# Side-chain replacements in an antibody Fv directed at a Paenibacillus acyl carrier protein

The starting design is an antibody Fv, modelled against a largely helical site on an acyl carrier protein from Paenibacillus.

Target: MEIDERIKPCITGIFRHRIEVDEQTNLLKVGVDSINFIRIVVALEEEFDIEIMDAAVKLDNFTSLPRIRSLIAGYLEQRGAGNE

Starting design: VH: DVQLQESGPSLVKPSQTLSLTCSVTGDSISAGFWSWIRKFPGNRLEYMGYVFFDGKTYYNPSLKSRISITRDTSKNQYYLDLNSVTTEDTATYYCANGLLRYWGQGTLVTVSA VL: DIVLTQSPATLSVTPGNSVSLSCRASQSVNVRVHWYQQKSHESPRLLIKYTSRRYSGIPSRFRGRGRGTRFRLSINSVETEDFGMYFCQQVGGIHPTFGGGTKLEIK

Here is the predicted structure of the unmutated complex.
């Protein structure tokens, strides 16, 4: 199952209106602000059962789908390595 | 690990400004968001607000314009100012990271003439 | 604001017995409830995040469940170190709010 299809609802579900999120969408321009930034972090932690550390909560990690994908993939690799 | 420690006066007179410092080690406050919470006598907890990594703030509407949260990233510290205090502001004040996983030890501030 | 109502206010228990603490939200928060323990003279300690996910290092005797507006924290076979205050917290709204707490004390 593709990780992007789990990430997209965590982003789009924050907004009251429909938005499309693809590889090139600038999330700041579609209306991500400090309050809904936090809601995206909460949604991602809930969806992926991960703990997003404070150091990762910065502009560079949340400006686009590929950046969020990279962040989430890193946490999932750490959890898988520790389990097995 | 992130560690937080509150500092400031333990006694403040009514009508004055309560000012506290949170010193953060283990991570930079230039990322994340950083919170203040207080616990009243009787064990009621109140979320007061945060400062975000870009300097923007959120304040609990119950505190209206009395609250100010600021930061100094070069010192890795963030601050609480609560104006025009009354005895009802007597509480233990905590700083914490944004999602409240790491808390400071707490500092009791008594507002009394 | 999303109001959280915890019950009972105080729960007296003999060590070794099991207890269940209640938290009700004034509106649905899905599963976005955390539970904290606070012992005397200590800072709050995160026990359970997102209703049922134990935080690192939390013993398995602590279990959470719930969804929507009704949440519970269970402690199987209460140990003497478990006595103290327990708070639920929601993260579904614009800012966190906390329940009024349940004091767990020795019977």
């Amino acid at each position: 199952m593709e990780i992007d299809e789990r990430i997209k609802p965590c982003i789009t579900g924050i907004f009251r209106h429909r938005i499309e999120v693809d590889e090139q969408t600038n999330l700041l321009k579609v209306g991500v602000d400090s309050i809904n930034f936090i809601r995206i972090v909460v949604a991602l932690e809930e969806e992926f059962d991960i703990e997003i550390m404070d150091a990762a909560v910065k502009l560079d990690n949340f400006t686009s789908l590929p950046r969020i994908r990279s962040l989430i993939a890193g946490y999932l690799e750490q959890r898988g390595a520790g389990n097995e | 690990d992130v560690q937080l420690q509150e500092s400031g006066p333990s006694l403040v007179k009514p009508s004055q400004t309560l000012s506290l410092t949170c010193s953060v080690t283990g991570d930079s406050i230039s990322a994340g968001f950083w919170s203040w919470i207080r616990k009243f006598p009787g064990n009621r907890l109140e979320y007061m607000g945060y400062v975000f990594f870009d300097g923007k703030t959120y304040y609990n509407p119950s505190l209206k314009s009395r609250i100010s949260i600021t930061r100094d990233t070069s010192k890795n510290q963030y601050y609480l100012d609560l104006n025009s205090v009354t005895t009802e502001d007597t509480a233990t004040y905590y700083c914490a990271n944004g999602l409240l996983r790491y808390w400071g030890q707490g500092t009791l501030v008594t507002v009394s003439a | 604001d999303i109001v959280l109502t915890q019950s009972p206010a105080t729960l007296s228990v003999t060590p070794g017995n099991s207890v269940s603490l209640s938290c009700r939200a004034s509106q649905s928060v899905n599963v976005r409830v955390h539970w904290y323990q606070q012992k005397s003279h200590e800072s709050p300690r995160l026990l359970i995040k997102y209703t049922s996910r134990r935080y690192s290092g939390i013993p398995s005797r602590f279990r959470g469940r719930g969804r929507g507006t009704r949440f519970r924290l269970s402690i199987n076979s209460v140990e003497t170190e478990d006595f103290g205050m327990y708070f639920c917290q929601q993260v579904g709204g614009i800012h966190p709010t906390f329940g009024g707490g349940t004091k767990l004390e020795i019977k």

All structures and binding effects described here are computed, and none has been measured. Numbering is sequential along each chain. Binder residues are marked VH or VL, and unmarked residues belong to the target.

VH covers a mostly nonpolar patch: VH F33 and VH Y50 meet I38, while VH F52 and VH F53 flank F37. VH G32 forms backbone hydrogen bonds with target D54 and V57. Nearby lies an acidic stretch, where VH R101 pairs with E45 and E51, VL R32 with E46, VL K49 with E51, and VL R53 with D49. Each step modifies the best design so far, called the reference, and is compared with it.

## 1. VH A31T, VH F52Q and VL Y55H

VH A31 in CDR-H1 rests against A55, VH F52 in CDR-H2 contacts S34 and F37, and VL Y55 in CDR-L2 grazes E51. Replacing them is expected to hurt badly. The variant cannot be placed reliably on the target, so its contacts are unknown. Polar glutamine may suit the surface around F37 poorly, although its effect is not isolated.

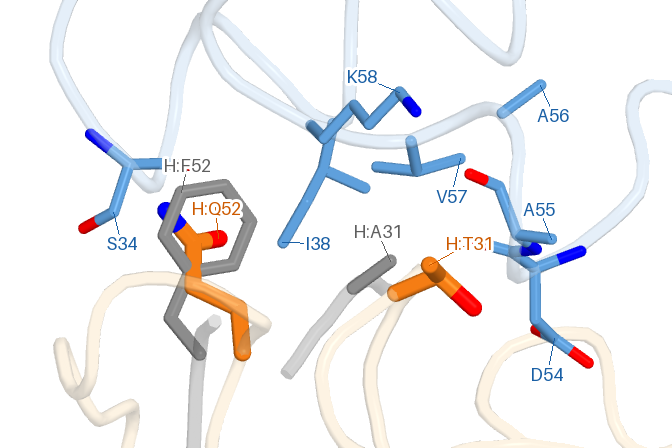
VH A31T and VH F52Q laid onto the reference pose near S34, I38 and A55, with old side chains gray, new ones orange and target residues blue. Each close-up shows one of several predicted models, with close polar atoms joined by dashes; the description keeps to bonds found in a majority of the models.

## 2. VH Y50W, VH F52R and VH G98R

VH Y50 lies against I38, VH F52 against S34 and F37, and VH G98 in CDR-H3 just reaches target D54. The variant comes out far behind in the prediction. No dependable pose emerges. Every replacement adds bulk, and the arginines bring charge near nonpolar surface, so crowding or buried charge could be responsible.

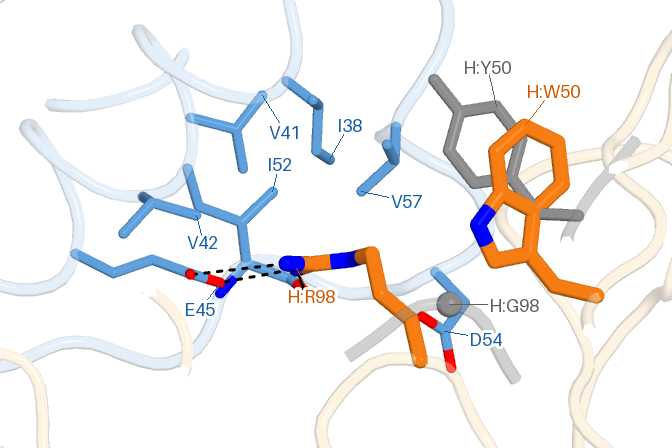
VH G98R and VH Y50W with target I38, V41, E45 and D54.

## 3. VH F52Y and VL R53K

VH F52 contacts S34 and F37. VL R53 in CDR-L2 forms a salt bridge with D49 and hydrogen bonds to the backbone of E45 and E46. Though conservative, the pair is predicted to be very harmful. The binding mode becomes uncertain, and an added hydroxyl at VH 52 that finds no partner is one possible cause.

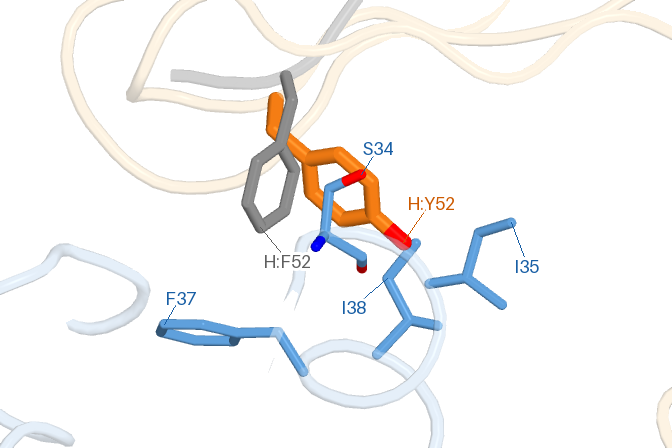
VH F52Y laid onto the reference pose beside S34, I35, F37 and I38.

## 4. VH R101Y, VL K49L and VL Y50Q

VH R101 in CDR-H3 pairs with E45 and E51 and hydrogen-bonds to the I52 backbone. Framework residue VL K49 also pairs with E51, and VL Y50 covers V42, E45 and E46. By the score, the result is far inferior. It has no trustworthy pose, plausibly because the acidic stretch loses both positive partners of E51 along with an aromatic cover.

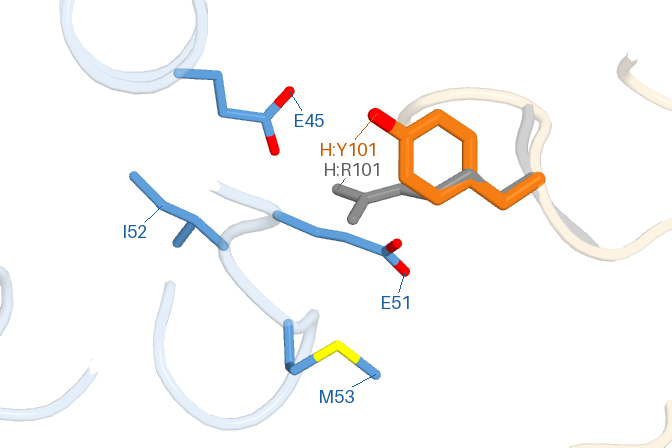
VH R101Y laid onto the reference pose near E45, E51 and I52.

## 5. VH Y58I and VH L99F

VH Y58 in CDR-H2 only brushes I35, and VH L99 in CDR-H3 makes marginal contact with V41, V42 and E45. The variant comes out ahead in the prediction and becomes the reference, carrying both replacements forward.

VH I58 now sits against I35, and VH F99 reaches V41, I52, D54 and V57 of the target. VH F52 shifts from F37 toward I35, and VH D54 gains a hydrogen bond to S34, while VH R101 loses its salt bridge with E51. Fuller nonpolar packing probably outweighs that loss, though the credit cannot be divided between the replacements.

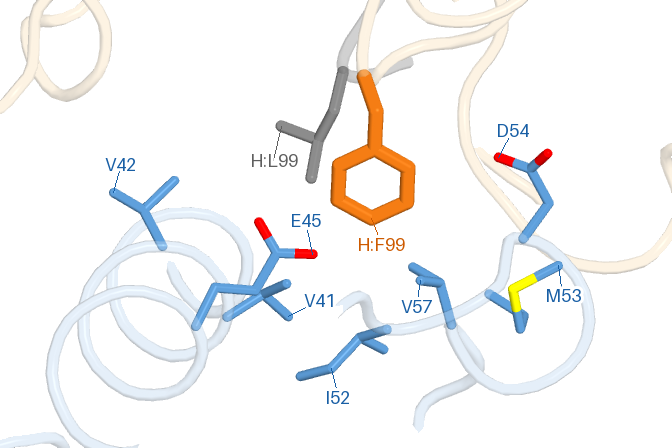
VH L99F among target V41, I52, D54 and V57.

## 6. VH F52L, VL R53K and VL Y55R

In the new reference, VH F52 touches S34, I35 and I38, VL R53 engages D49 and the backbone of E45 and E46, and VL Y55 leans on E51. Together these replacements are expected to help, and all are kept in the reference.

VH L52 retains I35 and I38, and VL R55 forms a salt bridge with E51. VH R101 regains E51, VH K56 hydrogen-bonds to S34, and VH F99 trades I52 and target D54 for E45. VL K53 still touches D49 but gives up the arginine's polar bonds. Leucine's fit against the isoleucines and the extra charge at E51 may explain the gain. Since VL R53K is tolerated here, suspicion for step 3 falls more on VH F52Y.

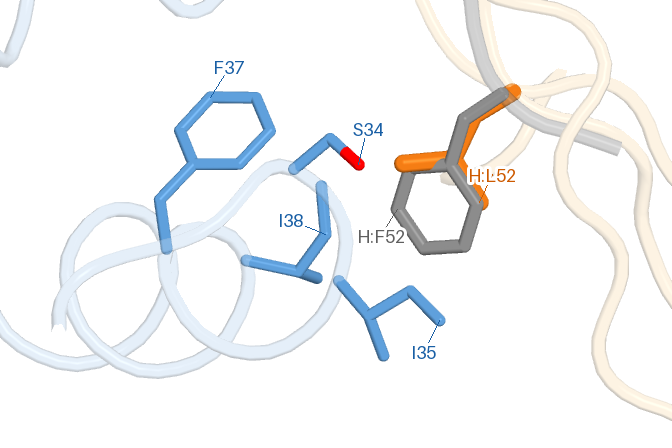
VH F52L beside S34, I35, F37 and I38.

## 7. VL V31I, VL Y50I and VL R55H

VL V31 in CDR-L1 touches E46. VL Y50 spans V42, E45 and E46, hydrogen-bonding to E45 and the V42 backbone, and VL R55 pairs with E51. This combination is predicted to be strongly harmful. VL I31 makes no lasting contact, VL I50 keeps only E46, and VL H55 offers E51 a hydrogen bond in place of a salt bridge. Losing the tyrosine's hydroxyl and the arginine's charge probably leaves the glutamates less well satisfied.

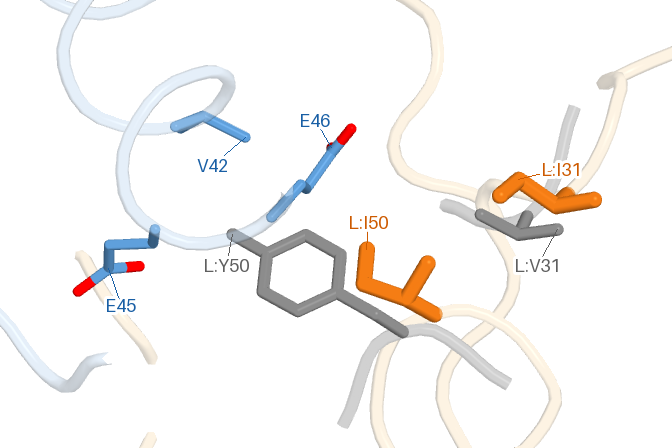
VL Y50I and VL V31I facing V42, E45 and E46.

## 8. VH D27Y and VH F99W

VH D27 in CDR-H1 sits near the like charge of target D54, and VH F99 contacts V41, E45 and V57. The prediction puts this variant far behind. VH Y27 removes the charge pairing and meets A55, while VH W99 touches V41, V42 and V57 and hydrogen-bonds to the I52 backbone. VL Y50 loses its bond to the V42 backbone, hinting at crowding by the larger ring, but the contacts do not explain so large a drop.

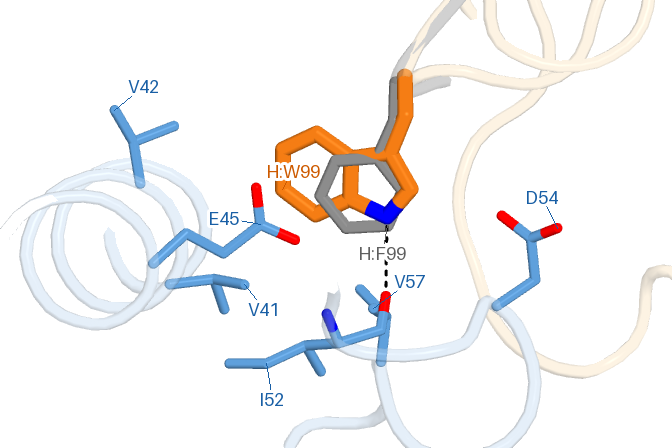
VH F99W among V41, V42, I52 and V57.

## 9. VH L52S, VH F99K and VH R101K

VH L52 covers I35 and I38, VH F99 covers V41, E45 and V57, and VH R101 links E45, E51 and the I52 backbone. A large penalty is predicted, with the variant well behind the reference. VH S52 hardly reaches S34, and VH K56 loses S34 and I35. VH K99 takes over the bonds to E45 and the I52 backbone, leaving VH K101 only E51. The polar bonds are largely redistributed while nonpolar packing is lost, which is the likely cost.

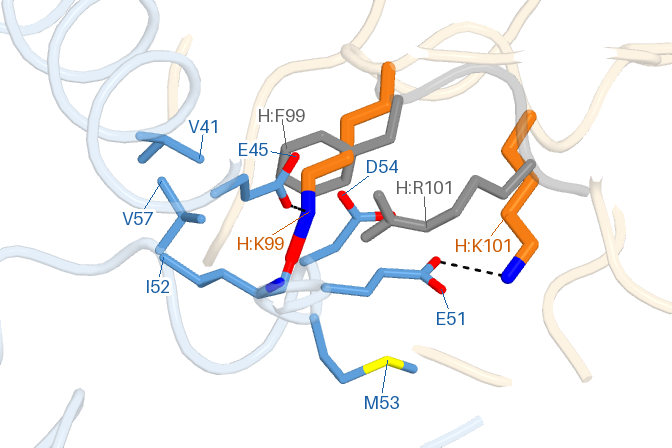
VH F99K and VH R101K near V41, E45, E51 and I52.

## 10. VH F53P and VL V31D

VH F53 in CDR-H2 spreads across F37, K58 and L59, and VL V31 touches E46. These replacements are expected to hurt considerably. VH P53 keeps only F37, and VL D31 puts a negative charge beside E46. Reduced packing and charge repulsion could both contribute.

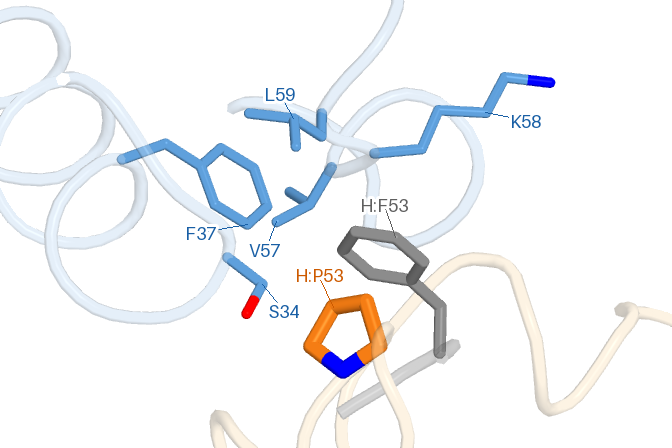
VH F53P with F37, K58 and L59.

## 11. VH G32E and VH R101Y

VH G32 in CDR-H1 bonds backbone to backbone with target D54 and V57, and VH R101 holds E45, E51 and the I52 backbone. The resulting design is much inferior by the score. Its placement is unresolved. Glutamate would add bulk and negative charge near target D54, and tyrosine cannot form the arginine's salt bridges.

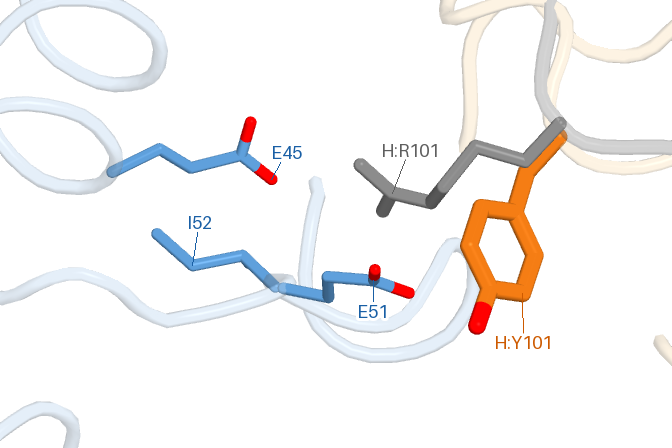
VH R101Y laid onto the reference pose beside E45, E51 and I52.

## 12. VH D27A, VH G32A and VH R101E

VH D27 lies near target D54, VH G32 pairs with the target backbone, and VH R101 bridges E45 and E51. The set is predicted to be highly harmful. The model settles on no reliable arrangement. Reversing the charge beside the target's glutamates is a likely cause, and it could mask any benefit of neutralizing VH D27.

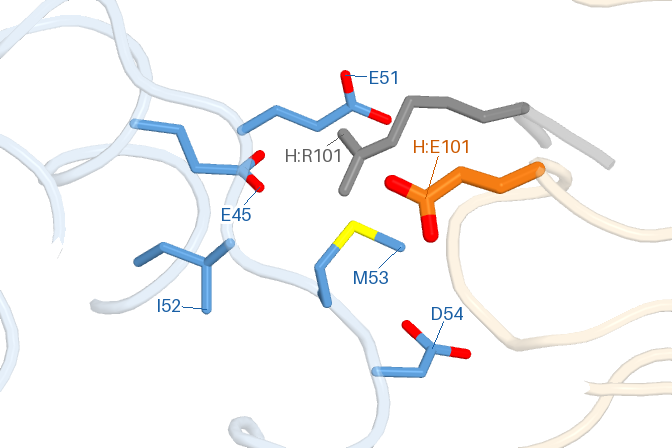
VH R101E near E45, E51 and I52.

## 13. VH L52F and VH F99R

VH L52 contacts I35 and I38, and VH F99 contacts V41, E45 and V57. In the prediction, the variant falls far behind. The restored VH F52 touches S34, I35 and I38. VH R99 pairs with E45 and takes the I52 backbone bond from VH R101, while VL Y50 loses its bond to V42. As with lysine in step 9, a salt bridge from VH 99 seems a poor exchange for nonpolar contact with the valines, although the reversion may also contribute.

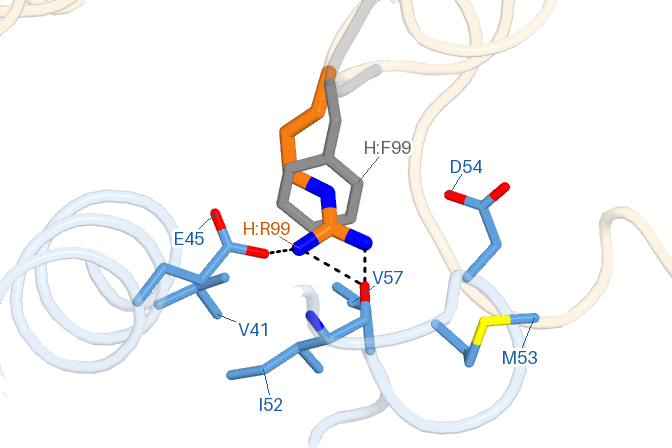
VH F99R near V41, E45, I52 and V57.

## 14. VH G32T and VH R101I

VH G32 hydrogen-bonds to the backbone of target D54 and V57, and VH R101 engages E45, E51 and I52. Changing both is expected to hurt severely. No credible pose results. Threonine may obstruct the close backbone approach, and isoleucine offers the glutamates no charge. Because VH G32 has changed only alongside VH R101, its own importance remains uncertain.

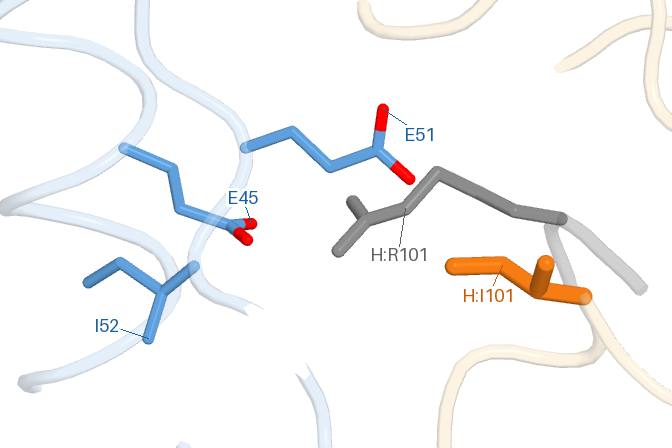
VH R101I beside E45, E51 and I52.

## 15. VH A31L, VH K56Q and VH R101N

VH A31 touches A55, VH K56 in CDR-H2 hydrogen-bonds to S34 and lies along I35, and VH R101 pairs with E45 and E51. The score rates this variant far inferior. VH L31 adds contact with K58 and VH Q56 preserves the lysine's contacts, but VH N101 scarcely reaches E51. VL K49 also switches from E51 to E45. The loss of the arginine's network is therefore the most plausible cause.

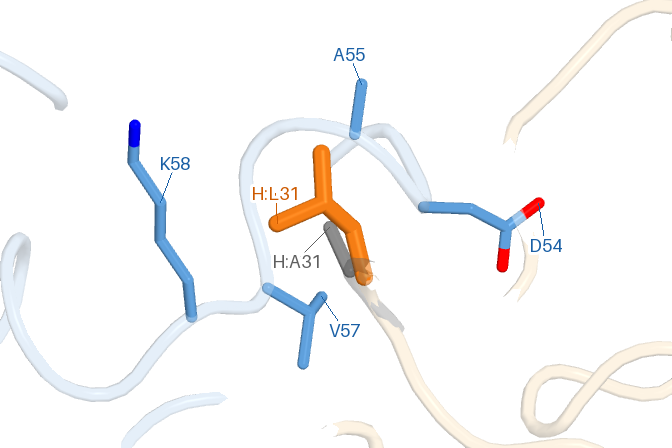
VH A31L with target D54, A55, V57 and K58.

## 16. VH L52Y and VH D54W

VH L52 sits against I35 and I38, and VH D54 in CDR-H2 hydrogen-bonds to S34. The pair is predicted to be very harmful. As in step 3, a variant with tyrosine at VH 52 lacks a well-defined pose. Here the bulky tryptophan may also crowd the loop and disrupt the bond to S34.

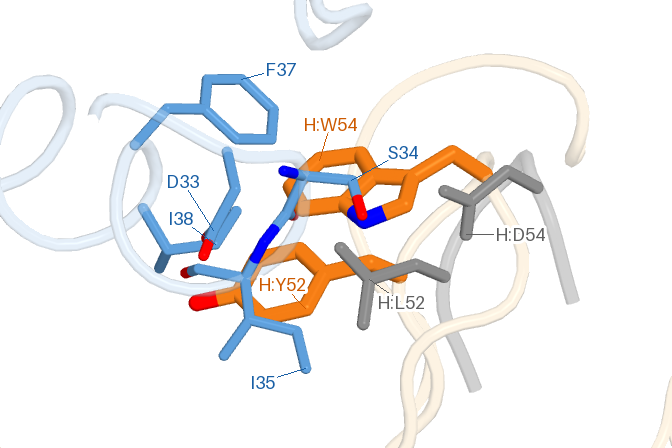
VH L52Y and VH D54W laid onto the reference pose near D33, S34, I35 and I38.

## Final design and what the target favors

The best design is the reference from step 6, which carries VH F52L, VH Y58I, VH L99F, VL R53K and VL Y55R. It comes out far ahead of the start in the prediction, and its interface is modelled with confidence.

Final design: VH: DVQLQESGPSLVKPSQTLSLTCSVTGDSISAGFWSWIRKFPGNRLEYMGYVLFDGKTIYNPSLKSRISITRDTSKNQYYLDLNSVTTEDTATYYCANGFLRYWGQGTLVTVSA VL: DIVLTQSPATLSVTPGNSVSLSCRASQSVNVRVHWYQQKSHESPRLLIKYTSKRRSGIPSRFRGRGRGTRFRLSINSVETEDFGMYFCQQVGGIHPTFGGGTKLEIK

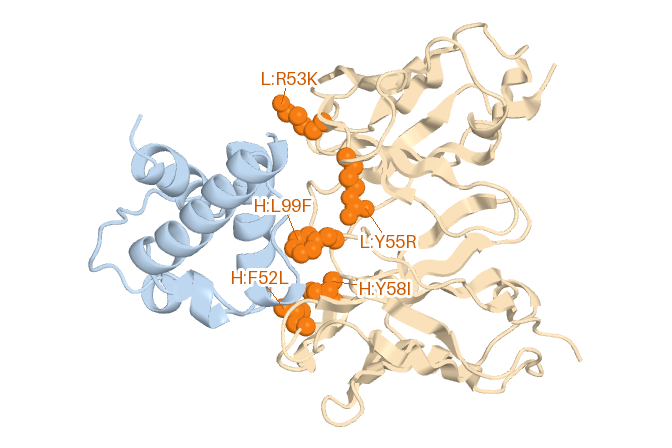
The whole final complex, with the target pale blue, the binder pale orange and side chains that differ from the start as orange spheres.

Since replacements always came in groups, preferences at single positions are inferences. Over the target's nonpolar patch, the predictions favor well-fitted hydrophobic side chains: leucine at VH 52 and isoleucine at VH 58 around I35 and I38, phenylalanine at VH 53 over F37 and L59, and phenylalanine at VH 99 against V41 and V57. Hydrogen bonds from VH D54 and VH K56 to S34 border this patch, and glycine at VH 32 pairs with the target backbone.

Along the acidic stretch, they favor positive charge: arginine at VH 101 for E45 and E51, VL K49 and VL R55 for E51, and VL R32 for E46. Tyrosine at VL 50 supplies both packing and hydrogen bonds.

The predictions argue against polar or charged side chains at VH 52, including tyrosine, against charge or tryptophan at VH 99, and against acidic residues facing the glutamates. Every variant lacking VH R101 is predicted to fare much worse, even with lysine in its place.